Interviewer: The surface in question lies on an AsnC family transcriptional regulator from Rhodobacterales, where a nanobody covers a strand, the loop leading into it and parts of nearby helices and another loop.

The target's sequence is: MRCVFVQFRCMPGKTYEVADAIYDREVVSELYSTSGDYDLIAKVYVPADQDVGRFLSENLFDIPGIQRTLTTMTFKAF

The starting nanobody's sequence is: QVQLQESGGGLVQPGGSLRLSCAASGFTISSAAMSWVRQAPGEGREWVSFIRARDGKTWYADSVKGRFTIARDNVKNTLYLLMDSLKSDDTAVYYCAKTVLGPDGDLDLYWGQGTQVTVSS

Backbone model:
């Protein structure tokens, strides 16, 4: 399993609905609302044998109300 | 080259109907998730409707449920928004948008130019 962080910018007024849909996909261990350019940040576990972009698009990016995402790869947990 | 060209907007009376079209080129309409988004004067963009690529499942904003229908025609490579029971609050520029994946796999939206819908007596 590979850990990545995904930030979501949602359409105005859609953040709560997007968050609920993200949790329902059961691929996210933690999900938070954030300040700044993005509205949500999710900690996502991706199977080591899968392409990260494909995994995210198949599991998370077909949720209505997402305007933009930013994925941050991680290397080491301290 | 991806292009989206909206049409079908116009002036309509309350209670009226319109069909908006979004002609797509540079991709197959069924290969991407598609949205309708609207923007009234002085307002932010409001999501209206969404159609999922793989199975064509649809979603609607609460403000338009039961009145608007999103559909796609794979032969004409065109996205539609069928709008019934129009109200003055529906007055806006309507945009179609294509979900795109950037080179790093992240989601963004590609926007058309928009078509004006005006609902007034």
């Amino acid at each position: 399993m590979r850990c990545v962080f995904v930030q979501f910018r949602c359409m105005p007024g859609k953040t709560y609905e997007v968050a609920d849909a993200i949790y329902d996909r059961e691929v996210v261990s933690e999900l938070y609302s954030t300040s700044g350019d993005y509205d949500l940040i999710a900690k996502v576990y991706v199977p080591a044998d899968q392409d990260v972009g494909r995994f995210l698009s198949e599991n998370l990016f077909d949720i209505p109300g997402i305007q933009r995402t930013l994925t941050t790869m991680t290397f080491k947990a301290f | 080259q991806v292009q989206l060209q909206e049409s079908g907007g116009g002036l309509v009376q309350p209670g009226g109907s319109l069909r908006l079209s979004c002609a797509a080129s540079g991709f197959t309409i069924s290969s991407a998730a598609m949205s309708w988004v609207r923007q009234a004067p002085g307002e932010g963009r409001e999501w209206v409707s969404f159609i999922r690529a793989r199975d064509g499942k649809t979603w609607y904003a609460d403000s338009v449920k039961g009145r608007f229908t999103i559909a796609r025609d794979n032969v004409k490579n065109t996205l539609y928004l069928l709008m019934d029971s129009l109200k003055s609050d529906d007055t806006a520029v309507y945009y179609c948008a294509k979900t795109v994946l950037g080179p790093d796999g992240d989601l963004d939206l590609y926007w058309g130019q928009g078509t004006q819908v005006t609902v007034s007596s």

How do the two meet?

Designer: The binder's CDR2 faces target loop residues D62 and P64, while its framework reaches target M11, K14 and P64. CDR3 covers target F61 and the strand from Q67 to T71. Numbering is sequential along each chain and follows no antibody scheme. Every structure here, like every gain, loss or tie, is a computational estimate and not a measurement.

Interviewer: What does A33->N do in the binder's CDR1?

Designer: This variant is expected to be a stronger binder than the start, and it becomes the best design so far. Alanine has no consistent contact with the target, whereas asparagine just reaches target F61 and D62. A longer, polar side chain may suit that loop, though such faint contacts explain little.

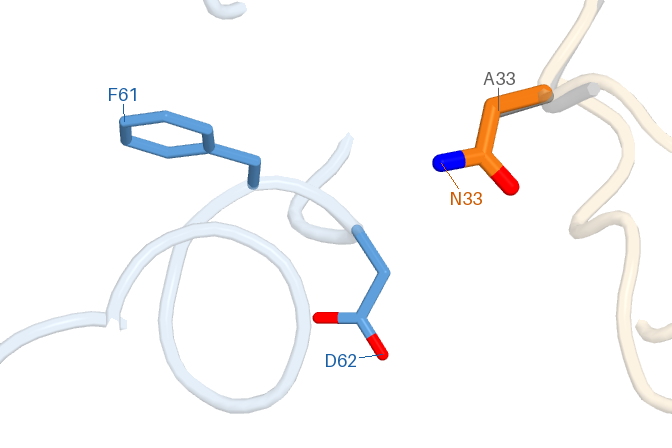
Binder substitution A33->N is shown with target F61 and D62, with the old side chain gray, the new one orange and the target's residues blue. These views use one predicted model apiece and draw its polar contacts as dashes; the description keeps to bonds found in a majority of the models.

Interviewer: With N33 in place, what about D106->G in CDR3?

Designer: It is far inferior by the score, so aspartate stays. The aspartate lies against target T69, L70 and T71, hydrogen bonding to both threonines and to the backbone of T71. Glycine only grazes target F61 and T69, and the binder shifts position. Losing those bonds while making the loop more flexible probably loosens its hold on the strand.

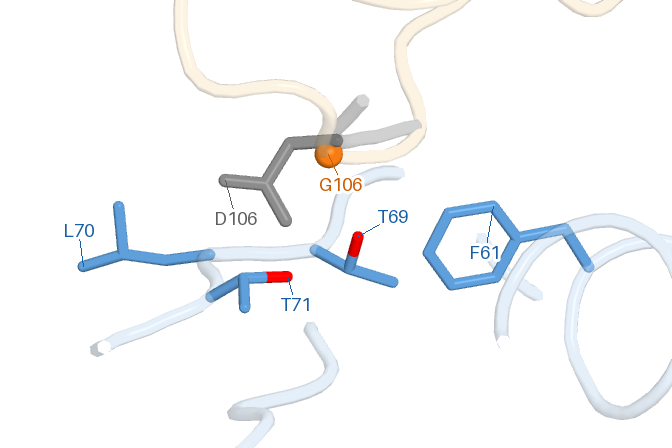
Binder substitution D106->G is shown with target F61, T69, L70 and T71.

Interviewer: How does W59->Y in CDR2 fare?

Designer: Predicted binding is about the same, and tryptophan is retained. Either ring rests on target P64, and the variant adds a contact between binder W111 and target M11. Aromatic faces pair well with proline, which may be why tyrosine can stand in.

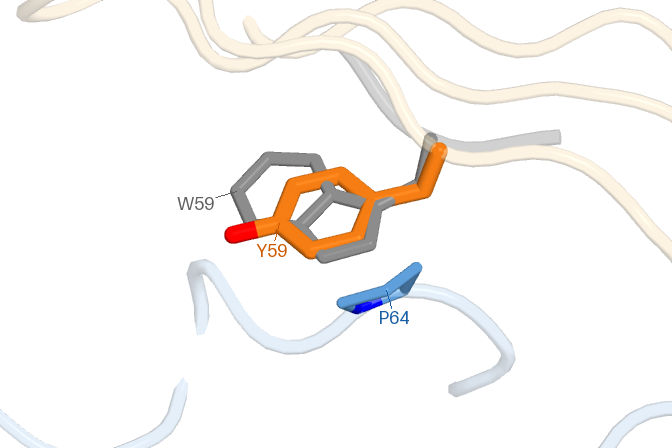
Binder substitution W59->Y appears beside target P64.

Interviewer: And L109->Y in CDR3?

Designer: A much weaker binder is expected, so it is set aside. Leucine sits against target Q67, at the start of the strand. With tyrosine, the complex cannot be modelled reliably, so a poor fit for the larger ring is only a guess.

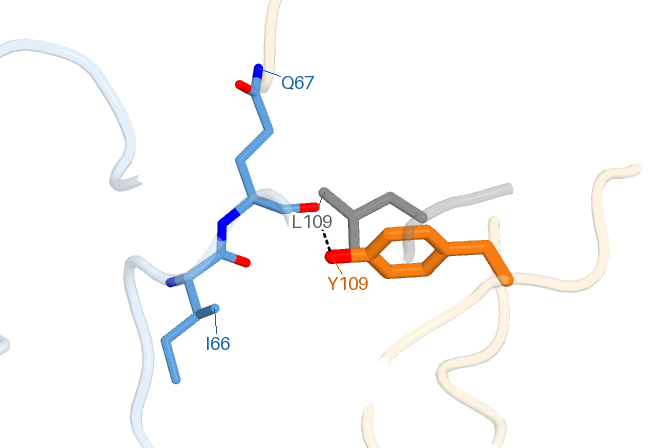
Target I66 and Q67 accompany binder substitution L109->Y.

Interviewer: What happens with R52->G in CDR2?

Designer: By the score, it is far inferior to the best design so far. Arginine lies against target D62 and forms a salt bridge with it, despite the positive charge of target R25 nearby. Glycine cannot supply that bridge, which may be why the variant has no dependable binding arrangement.

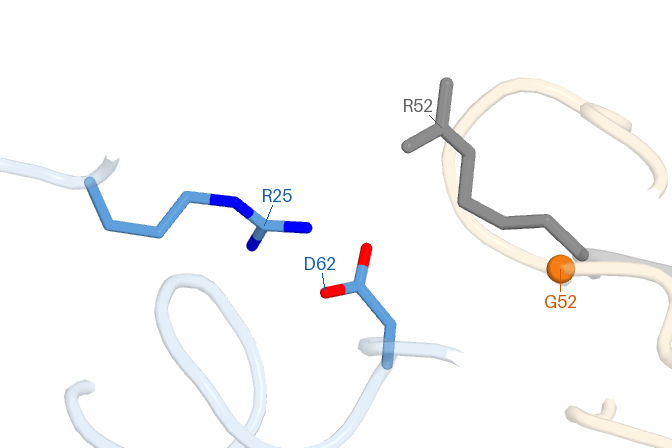
Binder substitution R52->G is drawn with target R25 and D62.

Interviewer: What about L107->W in CDR3?

Designer: That variant is expected to be a far weaker binder. Leucine nestles against target F61, I66, R68 and T69, while its backbone hydrogen bonds to T69. Tryptophan may be too bulky for this spot, although the variant's placement is too uncertain to show it.

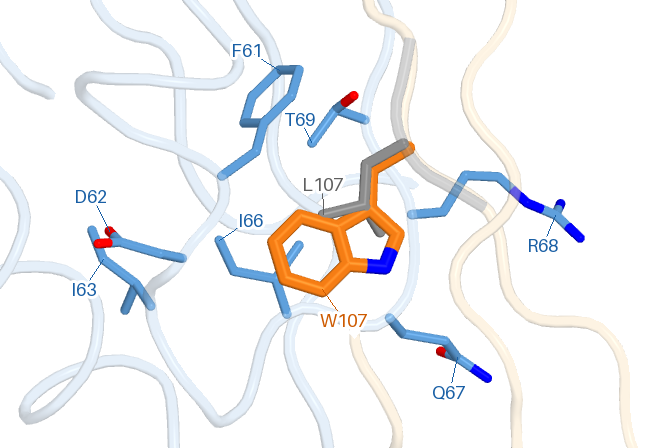
Binder substitution L107->W appears with target F61 to I63 and I66 to T69.

Interviewer: How does G105->L compare, in the same loop?

Designer: It is superior by the score and joins N33 in the best design so far. Glycine only brushes target G53 and F61. Leucine meets target V52 and G53 on a helix and T71 on the strand, and its backbone hydrogen bonds to T71. Binder D106 gives up its hydrogen bonds to the two threonine side chains and its packing against target T71, but the newly covered nonpolar surface plausibly outweighs that cost.

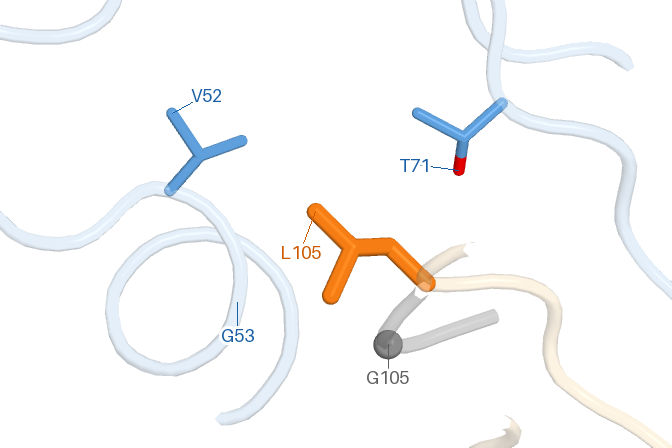
Binder substitution G105->L is shown with target V52, G53 and T71.

Interviewer: From there, what does W59->R do?

Designer: It is expected to make a much weaker binder, and tryptophan stays. The ring covers target P64, whereas the arginine variant yields no trustworthy complex. Since tyrosine is tolerated, the likely need is an aromatic face, which a flexible, charged chain replaces poorly.

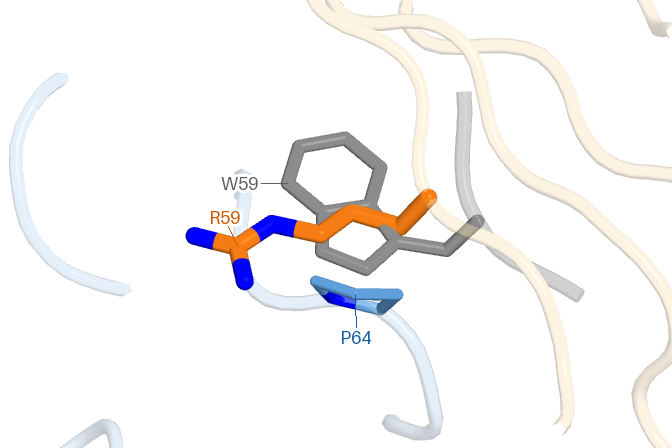
Target P64 is drawn beside binder substitution W59->R.

Interviewer: And reversing a charge with R52->E?

Designer: The result is far inferior by the score. Glutamate would replace the salt bridge to target D62 with two neighbouring negative charges, and any attraction to target R25 apparently fails to compensate. That is an inference from chemistry, since the variant cannot be placed with confidence.

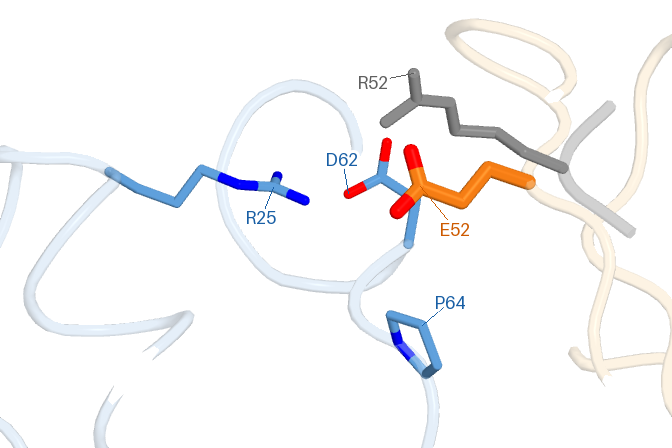
Binder substitution R52->E appears with target R25, D62 and P64.

Interviewer: What comes of D106->N?

Designer: A stronger binder is expected, so N106 is carried forward with N33 and L105. In this background, both aspartate and asparagine lie against target T69 and L70 and hydrogen bond to the backbone of T71. The contacts therefore don't explain the gain. Perhaps a neutral amide costs less to withdraw from water than a charged carboxylate.

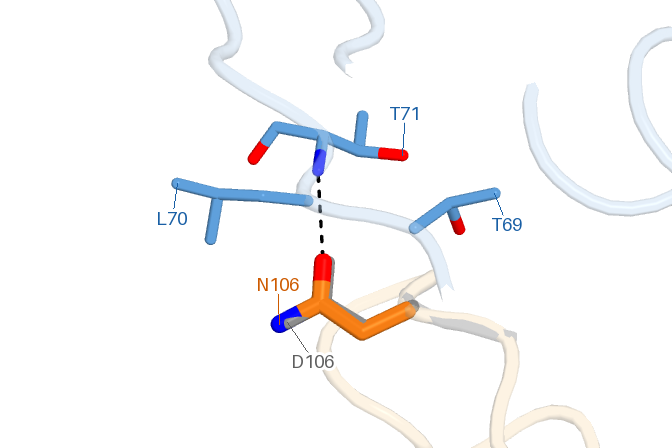
Binder substitution D106->N is shown with target T69, L70 and T71.

Interviewer: How does L109->Y behave now that L105 and N106 are present?

Designer: It is again far inferior by the score. Tyrosine trades leucine's contact with target Q67 for a hydrogen bond to the backbone of target I66, and binder N106 gains one to target T71. However, binder V37, L105 and L107 lose their packing against target M11, G53 and R68, respectively. Accommodating the ring seems to disturb the fit across the interface.

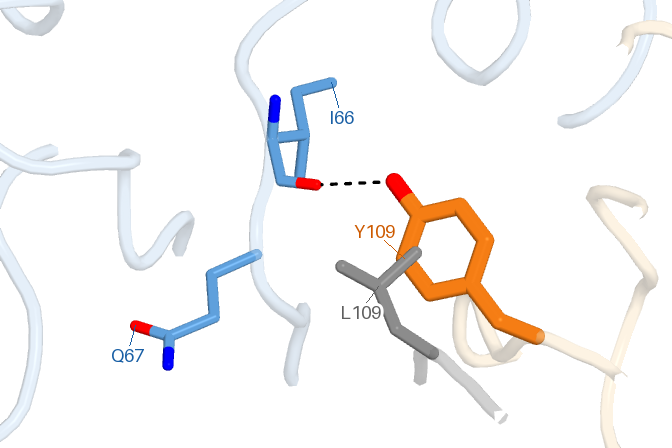
Binder substitution L109->Y is drawn with target I66 and Q67.

Interviewer: What is the prediction for L107->Y?

Designer: The variant is expected to be a much weaker binder than the best design so far. Tyrosine keeps leucine's contacts, including the backbone bonds to target T69, and also reaches target Q67. Those contacts don't account for the loss, though the tryptophan result likewise suggests that large rings fit poorly here.

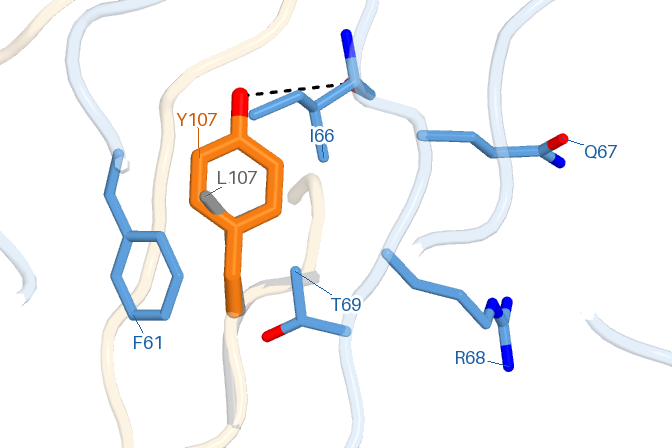
Binder substitution L107->Y appears with target F61 and I66 to T69.

Interviewer: And R52->T?

Designer: By the score it is far inferior, so arginine remains. Threonine hardly reaches target D62 and makes no salt bridge. Binder F50 gains a contact with target I63, while binder W47 loses one with target K14. Taken with glycine and glutamate, this points to a need for arginine's length and positive charge.

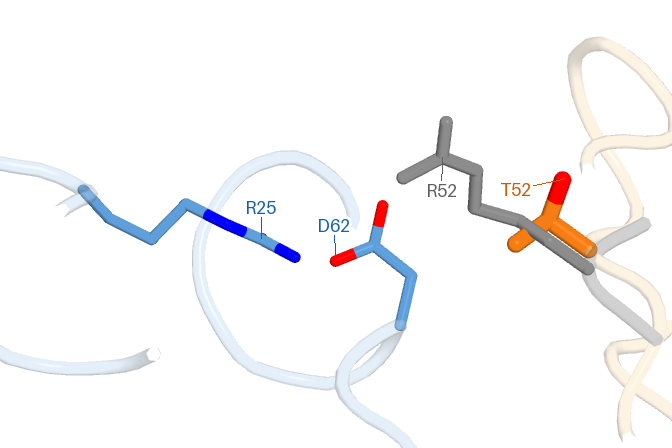
Target R25 and D62 accompany binder substitution R52->T.

Interviewer: How about L107->V?

Designer: The two are roughly level by the score, and leucine is kept. Valine gives up target I66 and R68 but still meets F61 and T69, with the backbone hydrogen bonds intact. Those shared contacts may be the ones that matter, provided the side chain is compact.

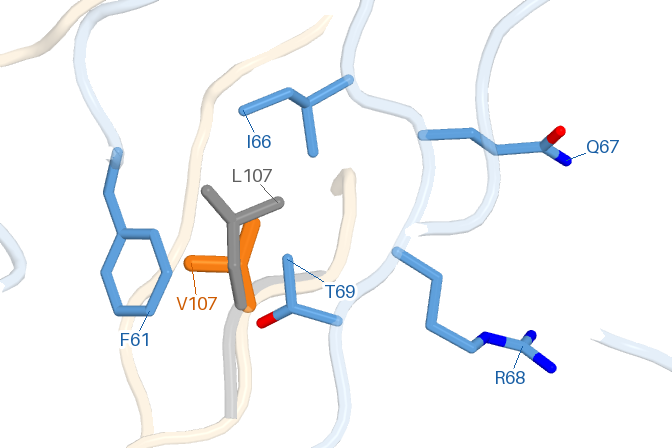
Binder substitution L107->V is shown with target F61 and I66 to T69.

Interviewer: What does L109->G give?

Designer: It gives what is expected to be a far weaker binder. Glycine has no side chain to lay against target Q67, and no reliable complex emerges. Lost packing or a floppier CDR3 could be responsible. Because tyrosine also fares badly, leucine's intermediate size seems to suit the site.

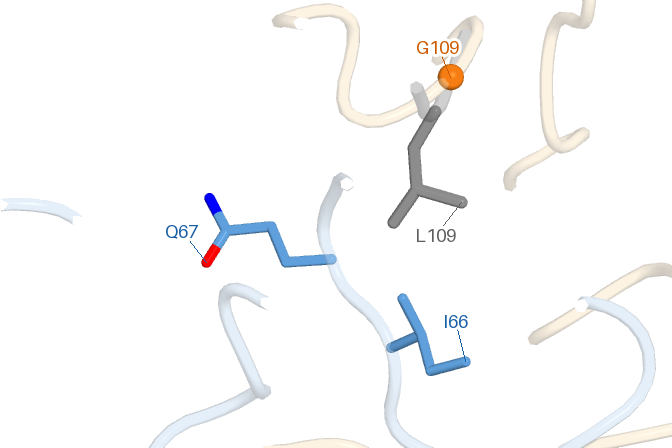
Binder substitution L109->G, with the variant laid onto the earlier design's pose, is shown with target I66 and Q67.

Interviewer: Where does N106->Y stand?

Designer: It is greatly inferior by the score. Asparagine's contacts with target T69, L70 and the T71 backbone give way to packing and a hydrogen bond with target R68. Binder L107 also loses touch with target I66. The new bond appears to be a poor exchange for the original hold on the strand.

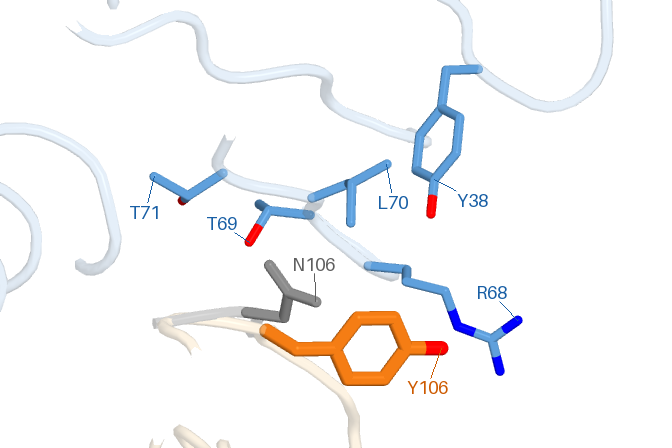
Binder substitution N106->Y appears with target Y38 and R68 to T71.

Interviewer: What about D108->S in CDR3?

Designer: Expected binding is essentially unchanged, and aspartate stays. Although it forms a salt bridge with target R68 in the starting design, in the best design so far it only skims target Q67 and R68. Serine does the same, suggesting that this side chain contributes little here.

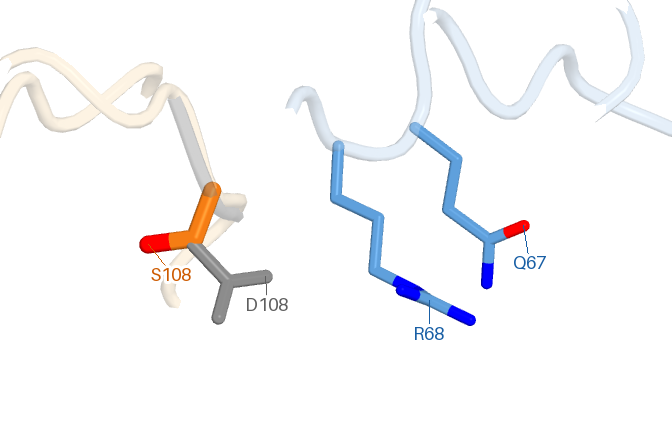
Binder substitution D108->S is drawn with target Q67 and R68.

Interviewer: And N106->K?

Designer: This variant is expected to be a much weaker binder, so asparagine is retained. Lysine makes only glancing contact with target T69 and L70 and lacks the hydrogen bond to the T71 backbone. Its long, charged chain probably cannot reproduce the close fit of a short polar group.

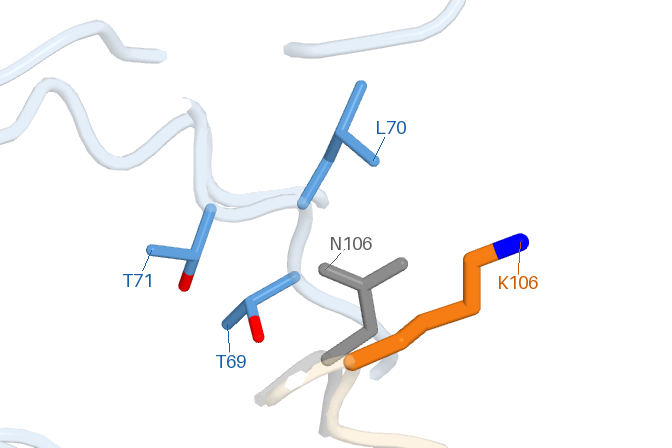
Binder substitution N106->K is shown with target T69, L70 and T71.

Interviewer: Which design ranks highest overall?

Designer: The one carrying A33->N/G105->L/D106->N. It is expected to be a far stronger binder than the start, and its interface is predicted with confidence.

Its sequence is: QVQLQESGGGLVQPGGSLRLSCAASGFTISSANMSWVRQAPGEGREWVSFIRARDGKTWYADSVKGRFTIARDNVKNTLYLLMDSLKSDDTAVYYCAKTVLGPDLNLDLYWGQGTQVTVSS

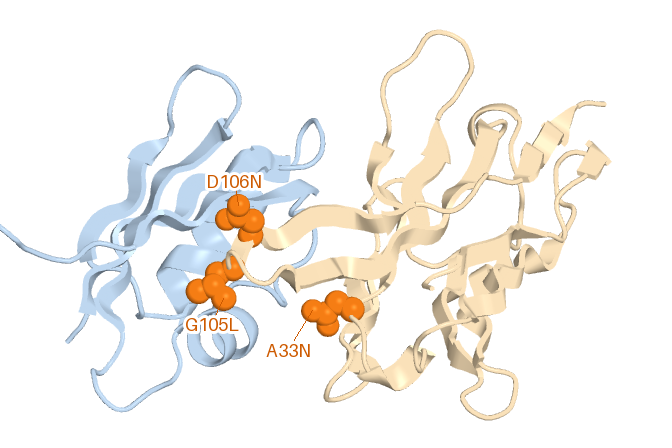
The whole final complex is shown with the target pale blue, the binder pale orange and the side chains that differ from the start as orange spheres.

Interviewer: So what does this target want from a binder?

Designer: At the target's loop, the predictions favor arginine at binder position 52 to pair with target D62, tryptophan or tyrosine at 59 over target P64, and asparagine over alanine at 33. Binder V37, W47, F50, R54 and L101 also form part of the modelled interface, though no variant tests them.

Along the target's strand and neighbouring helix, they favor leucine at binder position 105 and a short polar residue at 106, preferably asparagine, that bonds to the backbone of target T71. Binder position 107 suits leucine or valine, 109 suits leucine, and 108 accepts aspartate or serine.

They argue against glycine, glutamate or threonine at binder position 52, arginine at 59, large rings at 106, 107 or 109, glycine at 106 or 109, and lysine at 106. Added bulk is favored at 105, where it covers more of the target, and disfavored where CDR3 already lies close against the strand.